Researcher: The target is a DUF2190 domain-containing protein from Enterobacterales, possibly just one domain of it: MNIPGLITGSRAEGDIVARSLVNHSTEEGFSAQAIDGSKLIIGVTTLVPASDGEVFDIIRSGLALVSYGADVALGDPLTANADGFAVPAAAGDWFIGYAEVPGTEGDIGSVWINPGQLAATTP

The starting design is a minibinder of 81 residues: SSMSLKERILEILMAADNLAYIRAKQQKGPLSDEEIKRYFDEALERQLQNNGVSLSEVKEEDYQSAREEFLYKMNKYQAAQ

Co-folded model of the target and the binder:
């Protein structure tokens, strides 16, 4: 399901793949490929990839198509793997939202965008 | 909200590219052009299967364009290593 709400433009810092997860870059107005759940994930890219320095669109709300990088259960909170694809989040991870459909590694999945952070494991 | 067959096929080709990239990057040492194309074809077969779309529904020019784009991307990646 792909029903985007808010879409914003940004400039790519490095190459950004289609249907993947992104972070803010350190440079204002730039975004980078998300590679893990260690910091805020701001959205999902469209089917149009970006090379370094190119302007591209980020889906910031709604339902977005996203590539799964592992097996995903319905409702899983989703974070980024090293390639920027959606995988189930672990304790302490920033996540982009919740899986709208289940799937396996390599599937085109869907995420209901609700950025957040899972509670860390505490003693 | 409804997605045409053409749009579904473009998403399938993109998903195949992404899966092939994941798998090809895991290999040690450089891949030949033929090996790179094989990674794409295998990923495409999986994505078509998962989506209930046959290869015959994919226009030849779209298939070849997507495959060549992946070949270019992988050769660029390998040159940077």

How does it sit on the target?

Modeller: Every structure and binding change here is computed, and none is confirmed by measurement. The binder docks mainly through its first helix. Its Glu11 forms a salt bridge with target Arg19 and rests on target Leu65. Its Met14 lies against target Ala18 and Arg19, its Ala15 against target Ile108, and its Leu19 against target Gly106. Binder Asn18 hydrogen-bonds to target Ser67 and, like binder Ile22, leans on target Phe85, while binder Lys25 pairs with target Asp83.

From the second helix, binder Gln47 hydrogen-bonds to the backbone of target Gly106. From the third, binder Lys76 pairs with target Asp15. This is our reference, meaning the best design so far.

Researcher: Take binder asparagine 18 to leucine and leucine 19 to tyrosine. Would one anticipate weaker binding than the reference?

Modeller: Yes, weaker binding is predicted. Leucine cannot keep the hydrogen bond to target Ser67, and tyrosine may crowd target Gly106. Both are inferences, since this design has no reliable modelled placement.

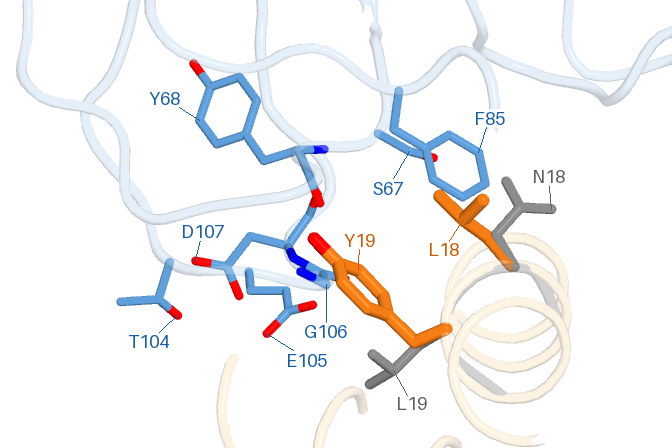
Asparagine 18 to leucine and leucine 19 to tyrosine, overlaid on the reference pose, with old side chains gray, new ones orange, and target residues including Ser67, Phe85 and Gly106 blue. Only one of the repeated predictions is pictured each time, with dashes for its possible hydrogen bonds; only those that persist from model to model count as bonds in the text.

Researcher: Does the binder gain or lose affinity with asparagine 18 to histidine and glutamine 47 to isoleucine?

Modeller: It is predicted to lose affinity. The pose is uncertain, but histidine may fit poorly beside target Ser67, and isoleucine's side chain cannot hydrogen-bond to target Gly106. Either swap could be responsible.

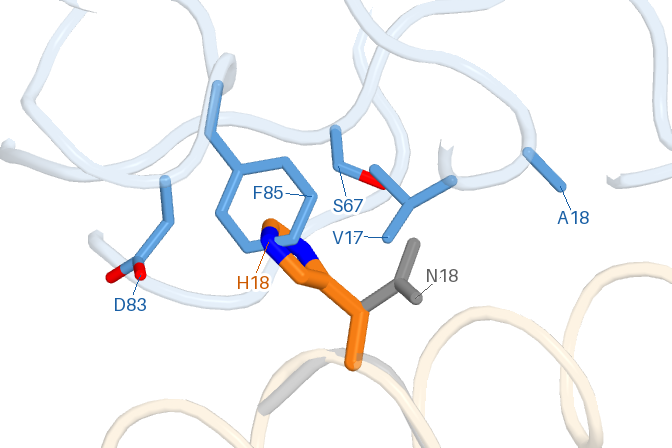
Asparagine 18 to histidine, overlaid on the reference pose near target Ser67 and Phe85.

Researcher: Do methionine 14 to leucine and glutamate 68 to glutamine favour binding or disfavour it?

Modeller: Neither, the predictions suggest, so the reference stays. Binder Leu14 keeps methionine's contacts with target Ala18 and Arg19 and adds target Ile108, without evident benefit. Binder position 68, on the third helix, has no lasting target contact in either form.

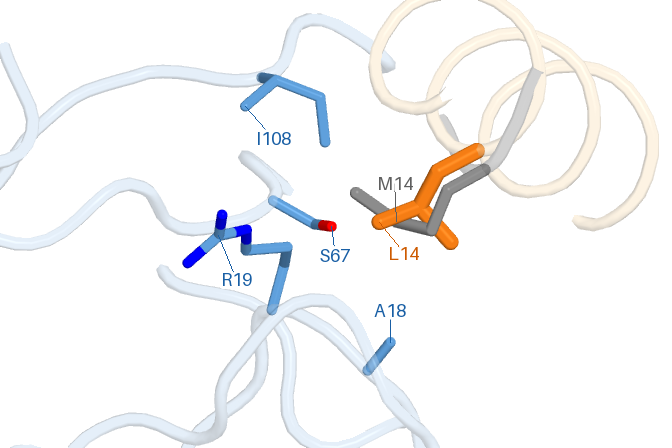
Methionine 14 to leucine, with target Ala18, Arg19 and Ile108.

Researcher: Does binding rise after glutamine 47 to alanine?

Modeller: No, it is predicted to fall. Alanine has no side-chain amide to bond with the backbone of target Gly106. The new geometry is unresolved, but this lone swap suggests that a polar link from the second helix matters.

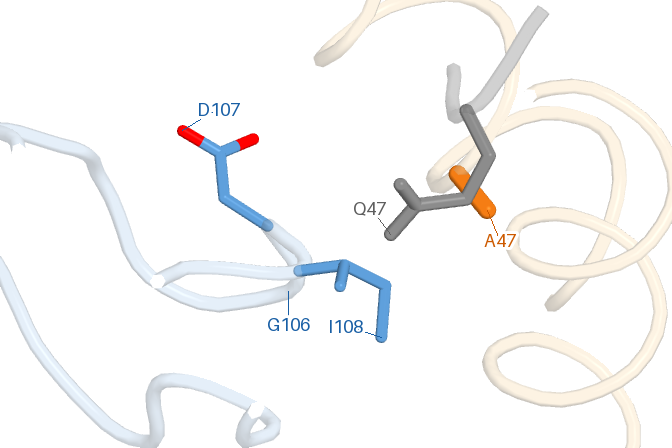
Glutamine 47 to alanine, with target Gly106, Asp107 and Ile108.

Researcher: Would you expect methionine 14 to leucine with lysine 25 to leucine to bind less well than the reference?

Modeller: Yes, weaker binding is expected. No dependable pose emerges, but leucine at binder position 14 is tolerated in the earlier pairing. Suspicion therefore falls on losing the salt bridge between binder Lys25 and target Asp83.

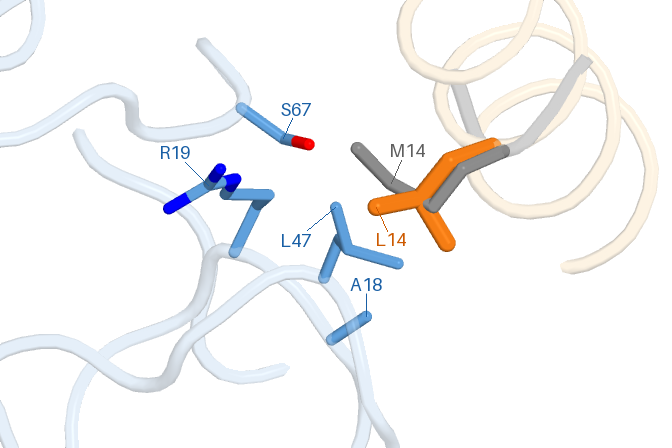
Methionine 14 to leucine, overlaid on the reference pose near target Ala18 and Arg19.

Researcher: Explain whether glutamate 11 to leucine with lysine 76 to tyrosine gains or loses affinity.

Modeller: It loses predicted affinity. The swaps remove the charges that pair with target Arg19 and Asp15, respectively. That is a plausible cost, though their shares cannot be separated and the new side chains cannot be placed with confidence.

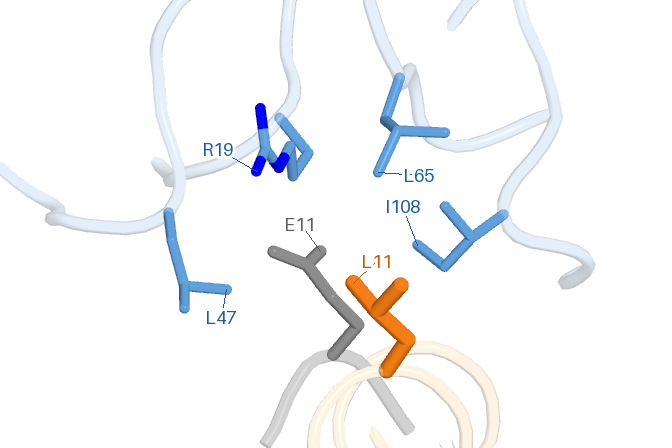
Glutamate 11 to leucine, with target Arg19 and Leu65.

Researcher: Is binding favoured or disfavoured by alanine 15 to methionine and isoleucine 22 to asparagine?

Modeller: Disfavoured, as modelled. Methionine may be too large where alanine meets target Ile108, and polar asparagine may be a poorer partner for the ring of target Phe85. The docking is too uncertain to tell.

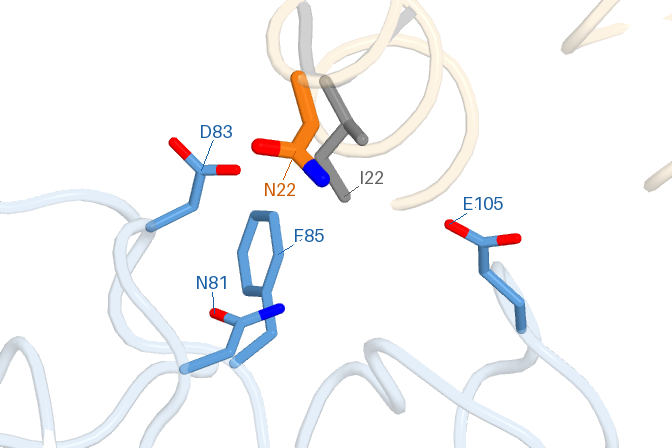
Isoleucine 22 to asparagine, overlaid on the reference pose near target Phe85 and Glu105.

Researcher: Determine whether binding rises after lysine 25 to asparagine and asparagine 50 to lysine.

Modeller: No, computed binding falls. Binder Asn25 cannot form the salt bridge to target Asp83. Binder Asn50, on the second helix, only grazes target Asp107, and there is no trustworthy pose to show whether lysine there reaches that acid.

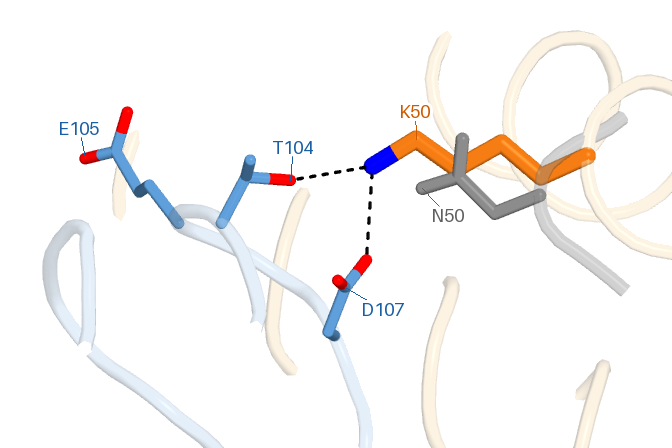
Asparagine 50 to lysine, with target Thr104, Glu105 and Asp107.

Researcher: Would one anticipate weaker binding from arginine 46 to glycine?

Modeller: Yes, that is the prediction. Binder Arg46 only brushes target Thr104 and Glu105, and the new pose is unsettled, so contacts explain little. Glycine may destabilise the second helix, or the positive charge may be missed near an acidic loop.

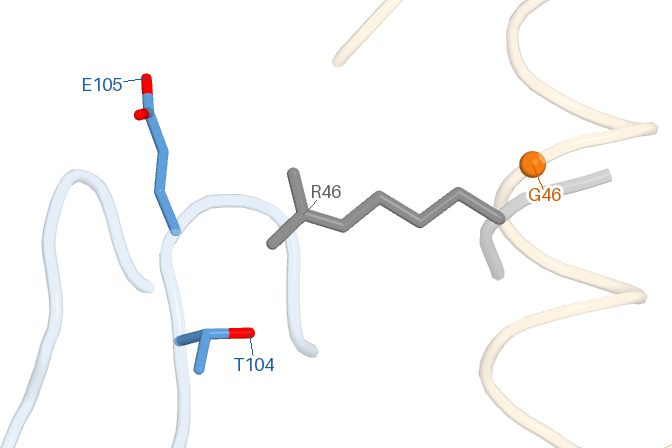
Arginine 46 to glycine, with target Thr104 and Glu105.

Researcher: Does isoleucine 22 to tryptophan gain or lose affinity against the reference?

Modeller: It is modelled to lose affinity. Isoleucine sits against target Phe85, and the much larger indole ring may not fit that space, though no firm placement confirms a clash.

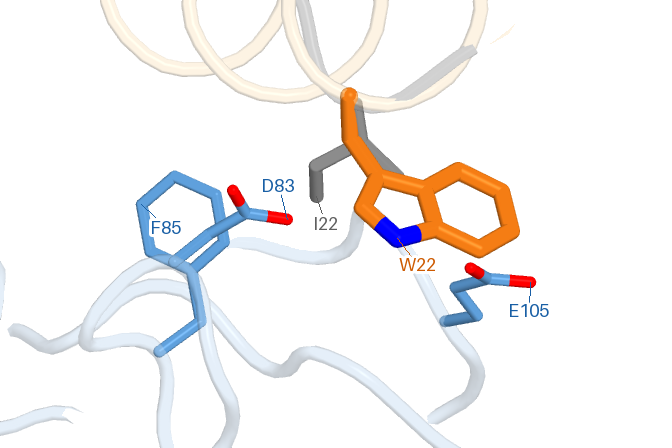
Isoleucine 22 to tryptophan, overlaid on the reference pose near target Asp83, Phe85 and Glu105.

Researcher: Does methionine 14 to threonine favour binding or disfavour it?

Modeller: It favours predicted binding, and this design becomes the reference. Methionine rests against target Ala18 and Arg19, whereas the smaller, polar threonine only skims them and target Leu47. These lighter contacts do not explain the gain.

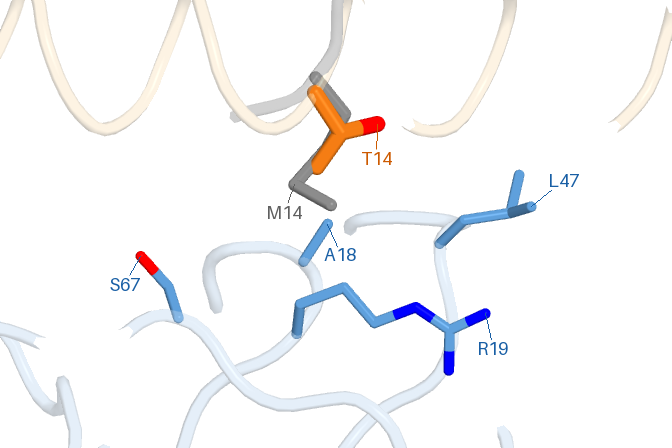
Methionine 14 to threonine, with target Ala18, Arg19 and Leu47.

Researcher: With binder Thr14 carried forward, does binding rise after asparagine 18 to tryptophan and lysine 25 to asparagine?

Modeller: No, it is predicted to fall sharply. The design finds no convincing pose. It probably sacrifices both the hydrogen bond to target Ser67 and the salt bridge to target Asp83, while forcing a bulky ring beside target Phe85.

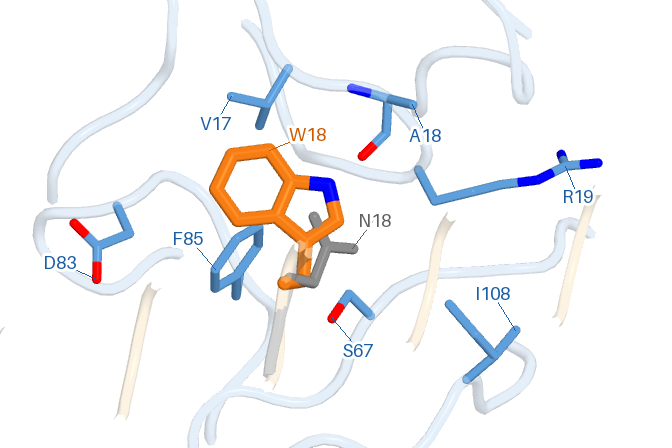
Asparagine 18 to tryptophan, overlaid on the reference pose near target Ser67, Asp83 and Phe85.

Researcher: Would you anticipate glutamine 26 to arginine with glutamine 47 to lysine binding less well than the reference?

Modeller: No, far better binding is predicted, and both swaps enter the reference. On the first helix, binder Gln26 hardly reaches target Glu105, but arginine forms a salt bridge with it. Binder Lys47 trades glutamine's bond to target Gly106 for hydrogen bonds to target Thr104 and the Glu105 backbone, plus a salt bridge with target Asp107. Long, positive side chains appear to suit this acidic loop, though neither swap can claim the credit alone.

Other contacts shift too. Binder Asn18 gains a hydrogen bond to the backbone of target Gly106. Binder Glu11 leaves target Arg19 and Leu65, and joins binder Thr14 against target Ile108 as binder Ala15 eases away.

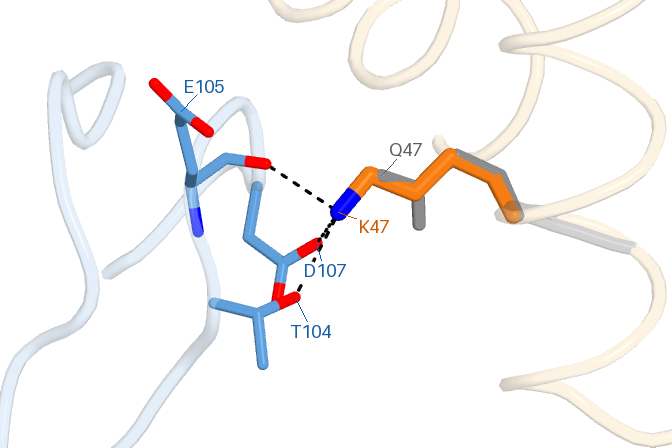
Glutamine 47 to lysine, with the old binder overlaid on the new pose near target Thr104, Glu105 and Asp107.

Researcher: Explain whether threonine 14 to methionine with tyrosine 21 to tryptophan gains or loses affinity.

Modeller: It gains predicted affinity and becomes the reference. Binder Tyr21, on the first helix, rests against target Asp83, whereas tryptophan hydrogen-bonds to it, presumably through its ring NH. Binder position 14 meets target Ile108 either way. Binder Lys47 also settles against target Gly106, and binder Glu11 leaves target Ile108. The new hydrogen bond may explain the gain, but methionine could also suit the shifted interface.

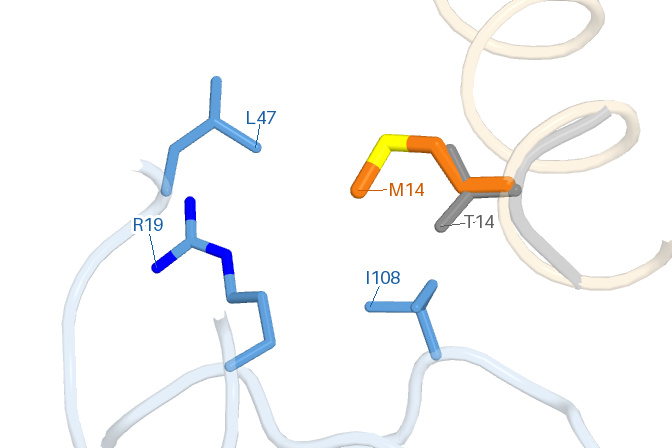
Threonine 14 to methionine, with target Arg19, Leu47 and Ile108.

Researcher: Do alanine 15 to serine and isoleucine 22 to valine favour binding or disfavour it?

Modeller: They strongly disfavour it in the predictions. In the reference, binder Ile22 nestles against target Gly69, Phe85 and Glu105, and valine may underfill that site. Serine adds a hydroxyl where binder Ala15 lightly meets target Gly106, Asp107 and Ile108. Both swaps could also weaken the helix. Without a credible pose, the cause stays open.

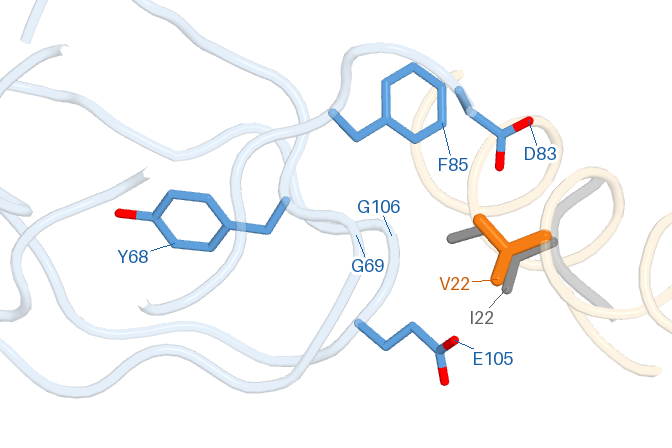
Isoleucine 22 to valine, with target Gly69, Phe85 and Glu105.

Researcher: Does binding rise after isoleucine 22 to methionine and lysine 28 to glutamate?

Modeller: No, predicted binding stays about flat, and neither swap is kept. Methionine preserves the contacts with target Gly69, Phe85 and Glu105, plausibly because it is nonpolar and close to isoleucine in volume. Binder position 28 lies in a loop and makes no consistent contact with either charge.

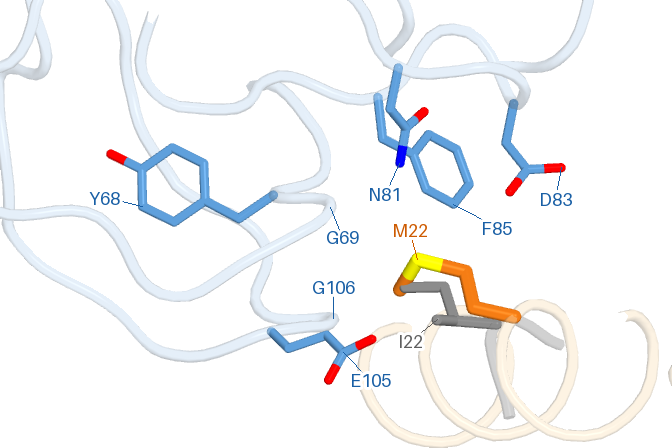
Isoleucine 22 to methionine, with target Gly69, Phe85 and Glu105.

Researcher: Would one anticipate weaker binding from serine 2 to asparagine?

Modeller: No, comparable binding is expected, and the reference stands. This position lies in a loop at the start of the binder, where neither side chain steadily engages the target.

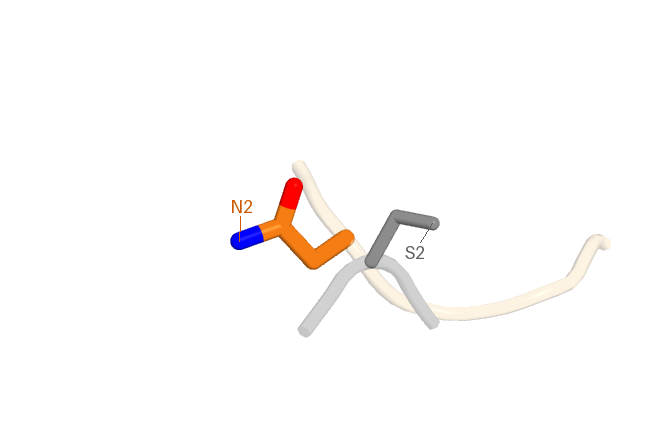
Serine 2 to asparagine, with no target residue near enough to draw.

Researcher: Which design is best overall?

Modeller: The one carrying tyrosine 21 to tryptophan, glutamine 26 to arginine and glutamine 47 to lysine, with binder Met14 restored. It has a confidently modelled interface and far better predicted binding than the start: SSMSLKERILEILMAADNLAWIRAKRQKGPLSDEEIKRYFDEALERKLQNNGVSLSEVKEEDYQSAREEFLYKMNKYQAAQ

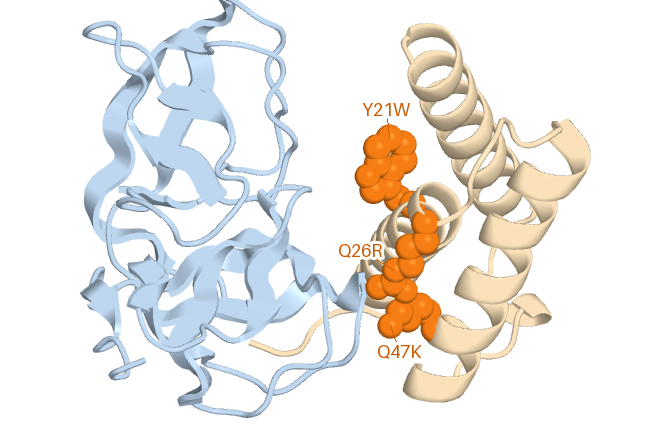
The final complex, with the target pale blue, the binder pale orange and side chains that differ from the start as orange spheres.

Researcher: What does this target want from a binder?

Modeller: The predictions favour positive charges and hydrogen-bond donors facing its acidic loops: binder Arg26 at target Glu105, binder Lys47 at target Thr104 through Asp107, and binder Trp21 and Lys25 at target Asp83. They also favour a compact polar residue, binder Asn18, linking target Ser67 and the Gly106 backbone. Much of this rests on paired swaps, so individual contributions are inferred.

Binder position 22 does best with a medium-sized nonpolar side chain, isoleucine or methionine, against target Phe85. Binder Leu19 lies against target Glu105, and binder Met14, at a more tolerant position, covers target Ile108.

The predictions argue against stripping the polar groups from binder positions 18 and 47, neutralising position 25, putting tryptophan at 22 or placing glycine at 46. Even conservative swaps need care, as binder Ser15 with Val22 carries a large predicted cost.